The target was an E2 ubiquitin-conjugating enzyme, with this sequence: MSTPARKRLMRDFKRLQQDPPAGISGAPHENNIMLWNAVIFGPDDTPWDGGTFKLTLQFTEDYPNKPPSVRFVSRMFHPNIYADGSICLDILQNQWSPIYDVAAILTSIQSLLCDPNPNSPANSEAARLFSENKREYNRKVREIVEQSWTAD

The starting minibinder was: EEKEELRKEILRIINIFAFFDPSEAKKLKEALRENGDPKSFLRALRKVLGLDDDDDDEDDDDDFFSPKTIRRFQRNFFKNILKTLEKRYKKSQ

Structure prediction before any mutation:
């Protein structure tokens, strides 16, 4: 029997196929519709350019009333991304709305890469460099971009 | 040098694809390793992806998350990338 969460996830996947956002790709695991793999490409003309950042999204049967758990698999260096890959982003927490779908979630995370939120620090060194030493911040981001090209 | 850059880019794309389908990515890596020139490995990649096949899928699976539907999405994603790489190789001739 298909549940409401599973029906919504089918609709989200169909939208991703028909109208994919630029630099975003995502699909459920073949045998687990509640677990997705996704890739976010670093935006052009930014220090993230060329990066291929892998994520997982873990849904529950409360989706879309509750957000998925989203985690970077790729190693990241960003003010709002924890060392374990979890993401400090308001729409994944207190500002979640059932109107957000998988495309919107991934697009918001892609935007977060280039537009850190100073009010949600998850990596204090990245936050410090972003505000105080942009040249060194960008250098570390470029290292992360290169690391994203190798298989984990 | 241009051939080496194309090979590197294809490997990066295959590694992205491996995140979605490791077994198919292994076949793509094998094809890349076994074919030393750009024309032959691009042709081999087409064969592994089934891009020469007629459409053999029925398109009316109401269970949108079947393994067949997911594989078709993944193949279409890589097909578009391969088309782009073929254009870039032709332009570099």
């Amino acid at each position: 029997m298909s549940t409401p969460a599973r029906k919504r996830l089918m609709r989200d996947f169909k939208r991703l196929q028909q109208d994919p956002p630029a630099g975003i790709s995502g699909a459920p695991h073949e045998n687990n519709i509640m677990l997705w793999n996704a890739v976010i490409f670093g935006p052009d003309d930014t220090p993230w350019d060329g990066g291929t950042f892998k994520l997982t999204l873990q849904f529950t049967e409360d989706y879309p009333n509750k957000p998925p758990s989203v985690r970077f698999v790729s190693r990241m260096f960003h003010p709002n991304i924890y060392a374990d890959g979890s993401i400090c982003l308001d729409i994944l927490q207190n500002q979640w709305s059932p109107i957000y779908d998988v495309a919107a979630i991934l697009t918001s995370i892609q935007s977060l890469l280039c537009d850190p939120n100073p009010n949600s620090p998850a990596n204090s060194e990245a936050a410090r460099l972003f505000s105080e030493n942009k040249r060194e911040y960008n250098r570390k981001v470029r290292e992360i971009v290169e690391q994203s090209w190798t298989a984990d | 040098e241009e051939k080496e850059e194309l090979r590197k880019e294809i490997l990066r794309i295959i590694n992205i694809f491996a995140f979605f389908d490791p077994s198919e990515a292994k076949k793509l890596k094998e094809a890349l390793r076994e074919n030393g020139d750009p024309k032959s490995f691009l042709r081999a990649l087409r064969k592994v992806l089934g891009l020469d096949d007629d459409d053999d899928d029925e398109d009316d699976d109401d269970d949108f998350f079947s393994p067949k539907t997911i594989r078709r999405f993944q193949r279409n994603f890589f097909k578009n990338i391969l088309k782009t790489l073929e254009k870039r190789y032709k332009k570099s001739q």

All the structures and binding effects that follow came from computation, not experiment.

We began with the binder mutations I16A, in the first helix, and F64A, in a loop. The starting design had no reliable placement on the target, so neither old residue had contacts we could assign. The predicted effect was large and positive, and this became the running best. A16 now lay against the target's T52, and A64 against its M10 and F13. Removing bulk may have let the binder settle, though we couldn't say which alanine mattered.

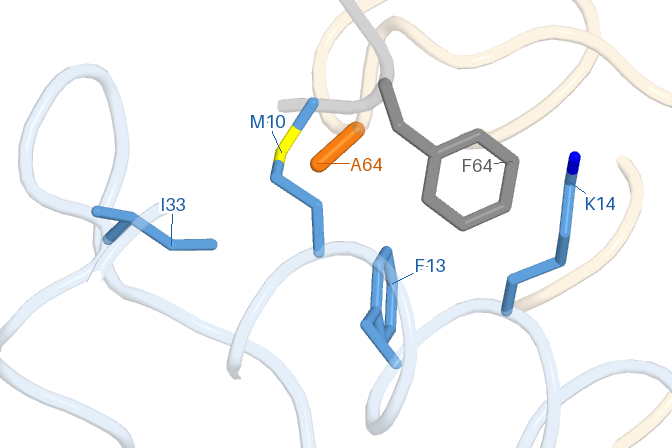
F64A beside target M10, F13, K14 and I33, with the old side chain gray, the new one orange and target residues blue. Only one of the repeated predictions is pictured each time, with dashes for its possible hydrogen bonds; a bond that most other predictions lack is treated as absent in the text.

Next came F19L and I81L. The binder's F19, in the first helix, rested on target strand residues N37, A38, V39, K54 and L55, with a backbone hydrogen bond to N37. I81, in the fourth helix, touched target F41. The predicted effect was strongly negative. No dependable pose remained, perhaps because leucine could not reproduce a flat ring or isoleucine's branching.

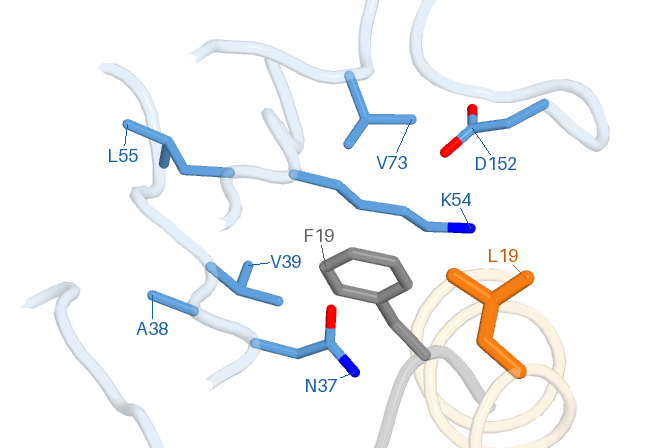
F19L with target N37, A38, V39, K54 and L55.

The third step combined R12I, F20I and D59E. R12 lay on target W149, F20 spanned target S25 to A27 and N37 to V39, and D59 had no lasting contact. This had a negative predicted effect. I12 still met W149 and E59 stayed free, but I20 reached only S25 and V39, suggesting that this broad patch needed the ring.

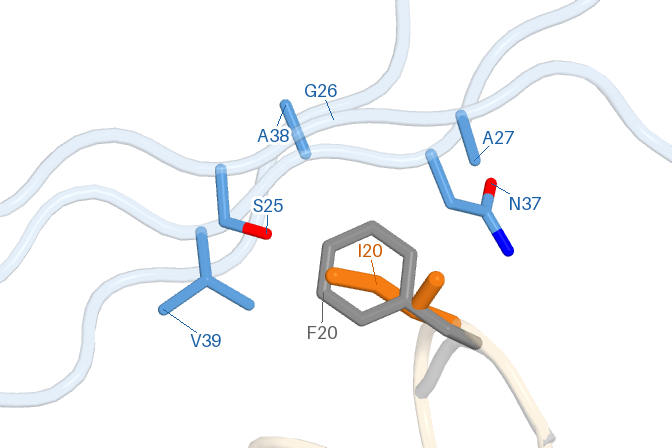
F20I with target S25 to A27 and N37 to V39.

Then we tried F19H with F73H. F19 sat on its strand patch, and F73, in the fourth helix, touched target Q17 and S25 to A27. The prediction was negative. H19 gained hydrogen bonds to the target backbone at A38 and L55, while H73 gained one at G26 and met F13, L16 and Q17. The binder also shifted, and the new bonds may not have repaid the burial of more polar rings.

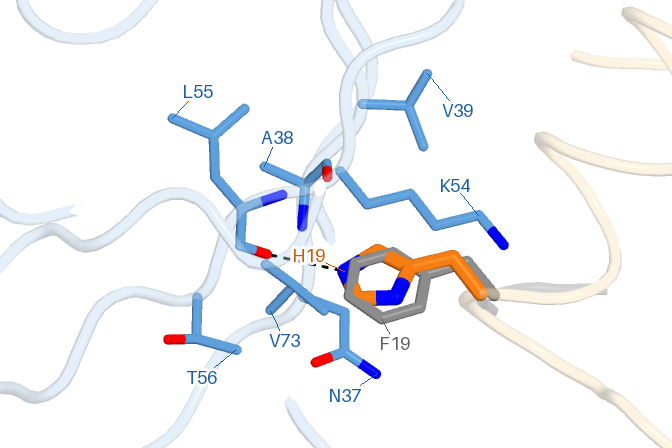
F19H with target N37, A38, K54 and L55.

Step five was R12W, F19N and F65T, replacing the binder's contacts with W149, with the strand patch and, for loop residue F65, with target E30 and N31. Here the predicted effect was heavily negative. The model could no longer place the binder reliably, which left the individual contributions unclear.

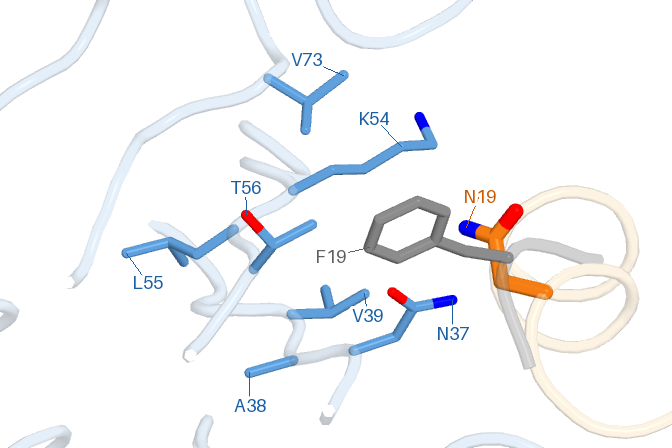
F19N, laid onto the earlier pose, with target N37, V39 and K54.

In step six, F19H came with A64P and N76R. Besides F19's strand contacts, this involved A64, on target M10 and F13, and N76, hydrogen-bonded to the backbone of target Q17. A large negative effect was predicted. The pose shifted, H19 bonded to the L55 backbone and P64 met M10 and K14, but R76 found no steady partner. Losing the asparagine's bond may have contributed.

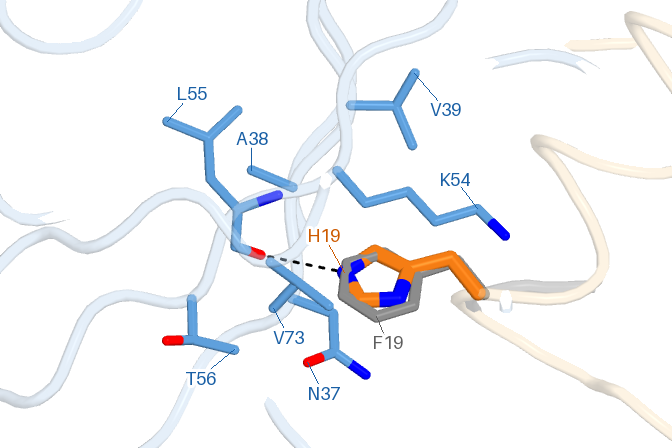
F19H with target N37, V39, K54 and L55.

We then stayed in the binder's loop with A64P and F65V, where the old residues touched M10 and F13, and E30 and N31, respectively. The predicted effect was about neutral, so we kept the running best. P64 held on to M10, while V65 only grazed target H29 and E30. In this pose, the ring at 65 apparently added little.

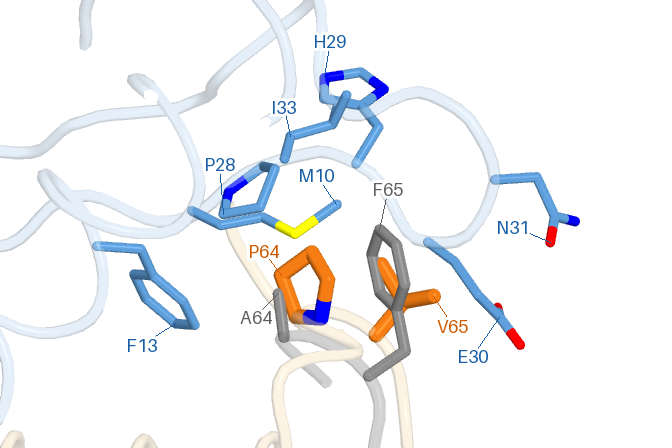
F65V and A64P with target M10, F13, H29, E30 and N31.

Step eight, F19Q and F20E, replaced the neighboring rings that covered the target's strands around N37. Its predicted effect was sharply negative. The binder lost any well-defined position, plausibly because flexible polar chains, one charged, were poor substitutes for flat, buried surfaces.

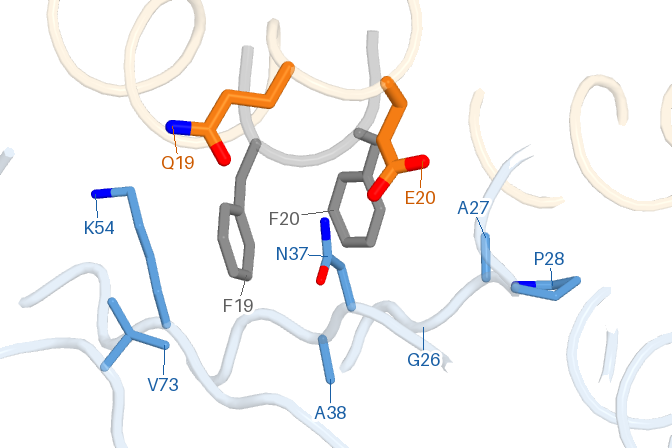
F20E and F19Q, laid onto the earlier pose, with target G26, A27, N37 and K54.

Step nine brought together A64P, F73H and F77W. A64 touched M10 and F13, F73 touched Q17 and S25 to A27, and F77, a helical turn further along, touched target S25 and F41. The predicted effect came out positive, and we carried all three forward. P64 rested on M10, H73 on F13 and Q17, and W77 on S25 and F41. As the pose shifted, the binder's I13 reached F41, and its N15 bonded to the W149 backbone. Tryptophan's broader ring may have helped, but it was never tested alone.

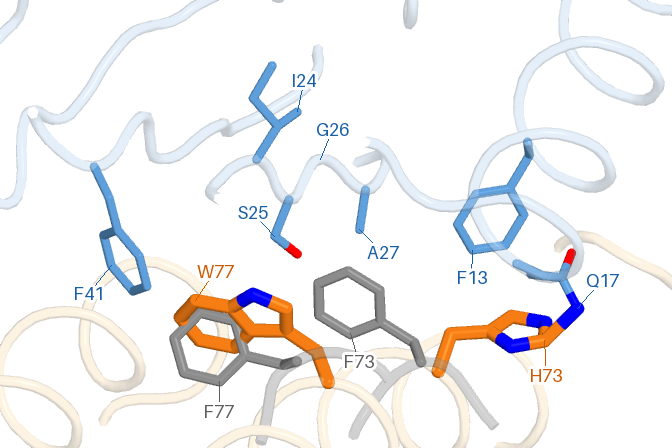
F73H and F77W with target F13, Q17, S25 and F41.

From there we made N15T and I70L. N15 supplied that bond to W149, and I70, in the fourth helix, lay against target F13, P28 and E30. These modest changes had a large negative predicted effect. No credible pose emerged. Threonine may have been too short for the bond, or leucine the wrong shape for the site.

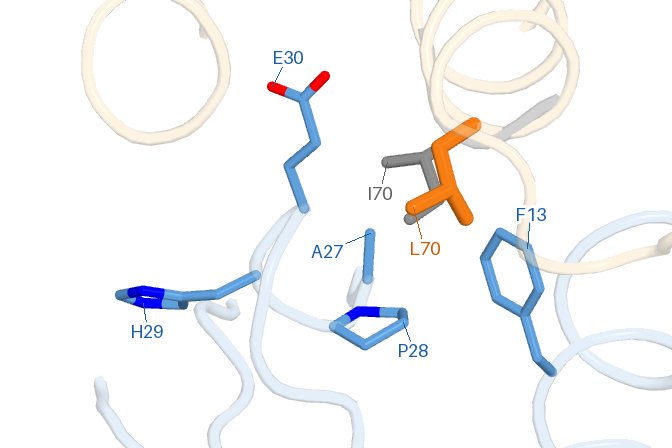
I70L with target F13, P28 and E30.

Step eleven changed the first helix through I13F, F19N and F20Y. I13 touched F41, F19 now met target N37, A38, K54, L55 and V73, and F20 covered its usual patch. Again the predicted effect was strongly negative. The placement became unreliable, as it had whenever position 19 lost its ring, although added bulk at 13 or 20 could also have interfered.

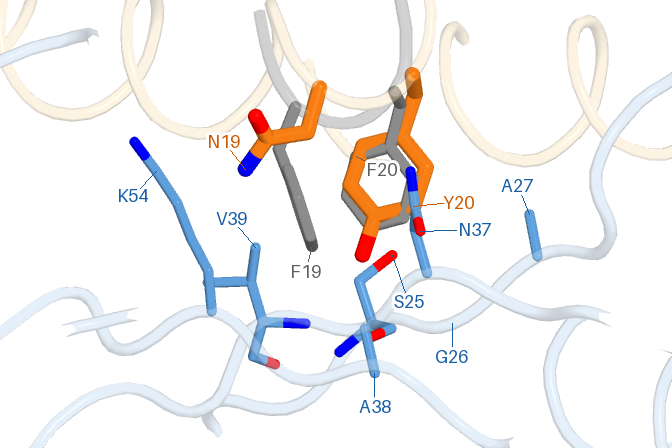
F20Y and F19N, laid onto the earlier pose, with target S25, A27, N37 and K54.

Next were R12W and F65W. R12 still lay on W149, while F65, since the shift, had occupied a hydrophobic pocket of target L9, M10, F13, P28, I33 and W36. The pair's predicted effect was markedly negative, by a wide margin. As with the earlier R12W variant, no trustworthy pose was found, so crowding near W149 was one possibility.

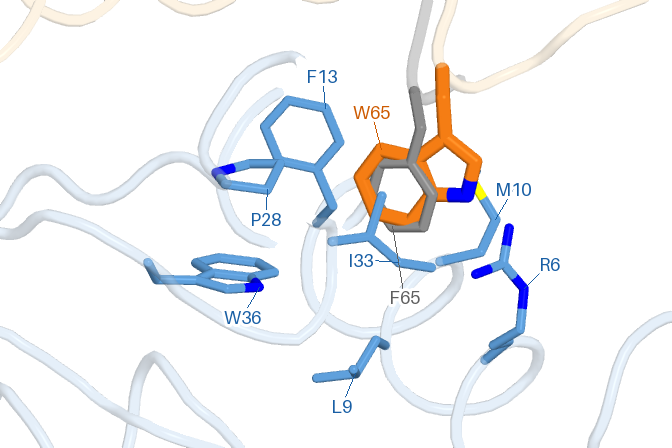
F65W with target L9, M10, F13, P28, I33 and W36.

Step thirteen paired F19Y with F65W, enlarging the rings on the strand patch and in that pocket. The prediction was a large negative effect. Yet W65 kept the pocket contacts, and Y19 added hydrogen bonds to N37 and the L55 backbone. The contacts did not explain the loss.

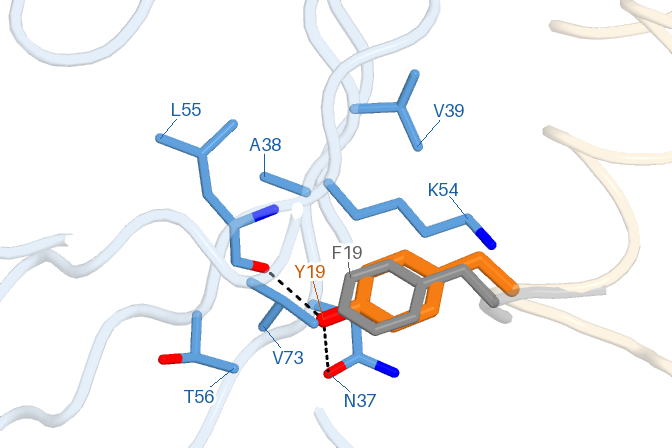
F19Y with target N37, V39, K54 and L55.

Then came F19H, Q74N and N80R. F19 was on the strands, and in the fourth helix Q74 touched target A27 while N80 had no regular partner. The predicted effect was positive, giving a new running best. H19 bonded to the L55 backbone, N74 only brushed A27, and R80 reached target P20. The binder's N15 also gained a backbone bond to K54, and W77 met V39. Since F19H had appeared in two losing steps, any benefit from it probably depended on its surroundings.

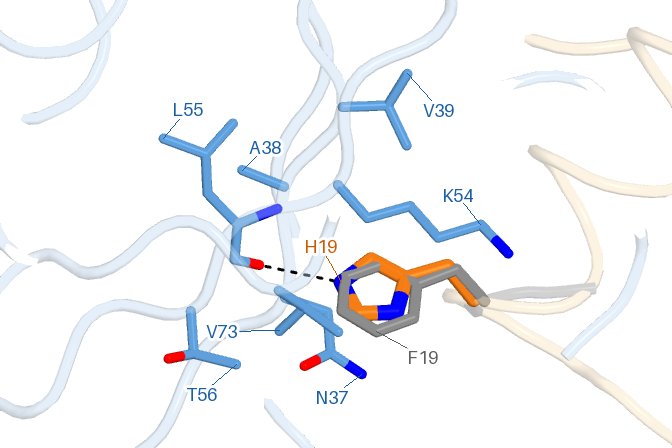
F19H with target N37, V39, K54 and L55.

Step fifteen was I13Y and A25G. The binder's I13 touched F41, and its A25, in the second helix, had no persistent contact. We saw essentially no predicted effect and kept neither. Y13 touched both F41 and T52 and G25 stayed free, suggesting room for a ring at 13 without a clear reward.

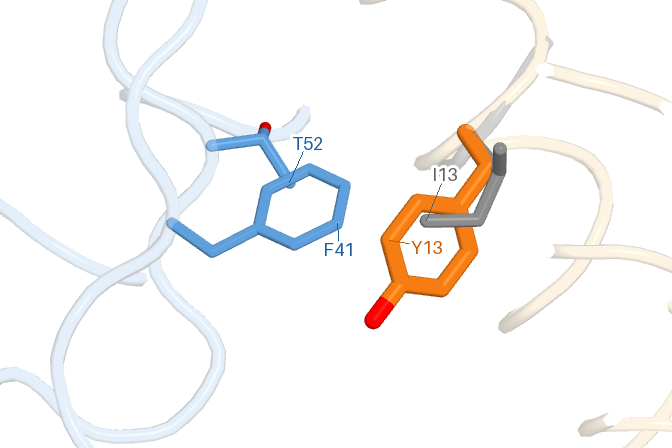
I13Y with target F41 and T52.

We also tried E58P, F65T and K90R. Of these binder residues, only F65, in its pocket, steadily contacted the target. The predicted effect was negligible, and the running best stood. T65 retained M10, F13, P28 and I33, while P58 and R90 stayed free, and the binder's D63 lost its salt bridge to target R6. Partly filling the pocket seemed sufficient.

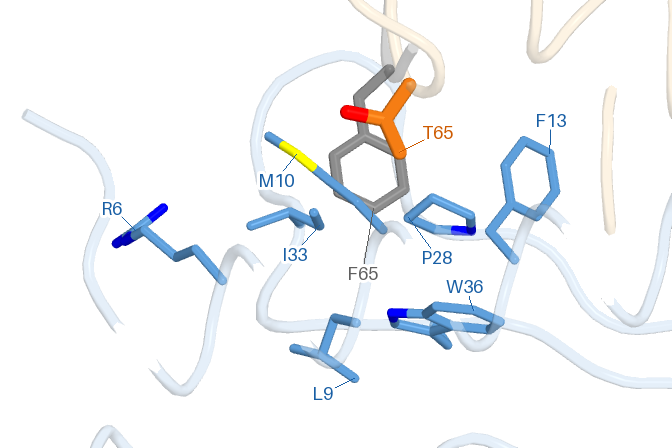
F65T with target L9, M10, F13, P28, I33 and W36.

The best design overall came from step fourteen and was predicted to bind far better than the start, with a confident interface. It carried I16A, F19H, F64P, F73H, Q74N, F77W and N80R: EEKEELRKEILRIINAFAHFDPSEAKKLKEALRENGDPKSFLRALRKVLGLDDDDDDEDDDDDPFSPKTIRRHNRNWFKRILKTLEKRYKKSQ

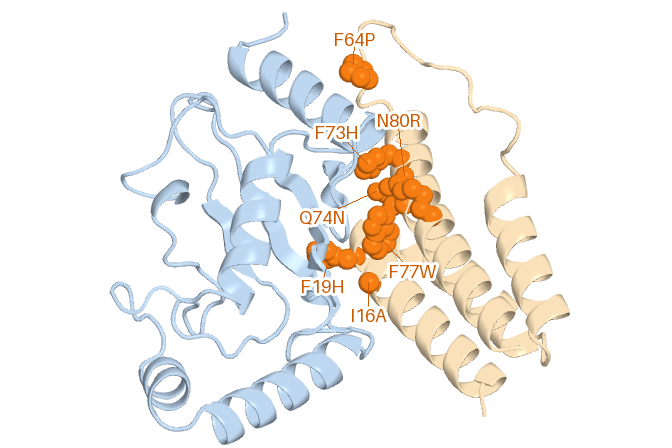
The final complex, with the target pale blue, the binder pale orange and side chains differing from the start as orange spheres.

So what did this target want? Remembering that mutations always came in groups, the predictions favored two binder helices and a loop. In the first helix, they favored a small residue at 16 against target V39 and T52, phenylalanine at 20 across the strands, and a ring at 19, either phenylalanine or, in suitable surroundings, histidine bonding to the target backbone. Asparagine at 15 supplied further backbone bonds.

In the fourth helix, the favored design had I70 against target F13 and P28, R71 paired with E30, H73 bonding to S25 and G26, W77 and I81 on F41, and R80 on P20. The loop accepted alanine or proline at 64 beside target M10, and phenylalanine or something smaller at 65. The predictions disfavored designs that removed the ring at 19 or 20, added a hydroxyl to either, put tryptophan at 12 or 65, or replaced N15, I70 or I81 with even a close relative.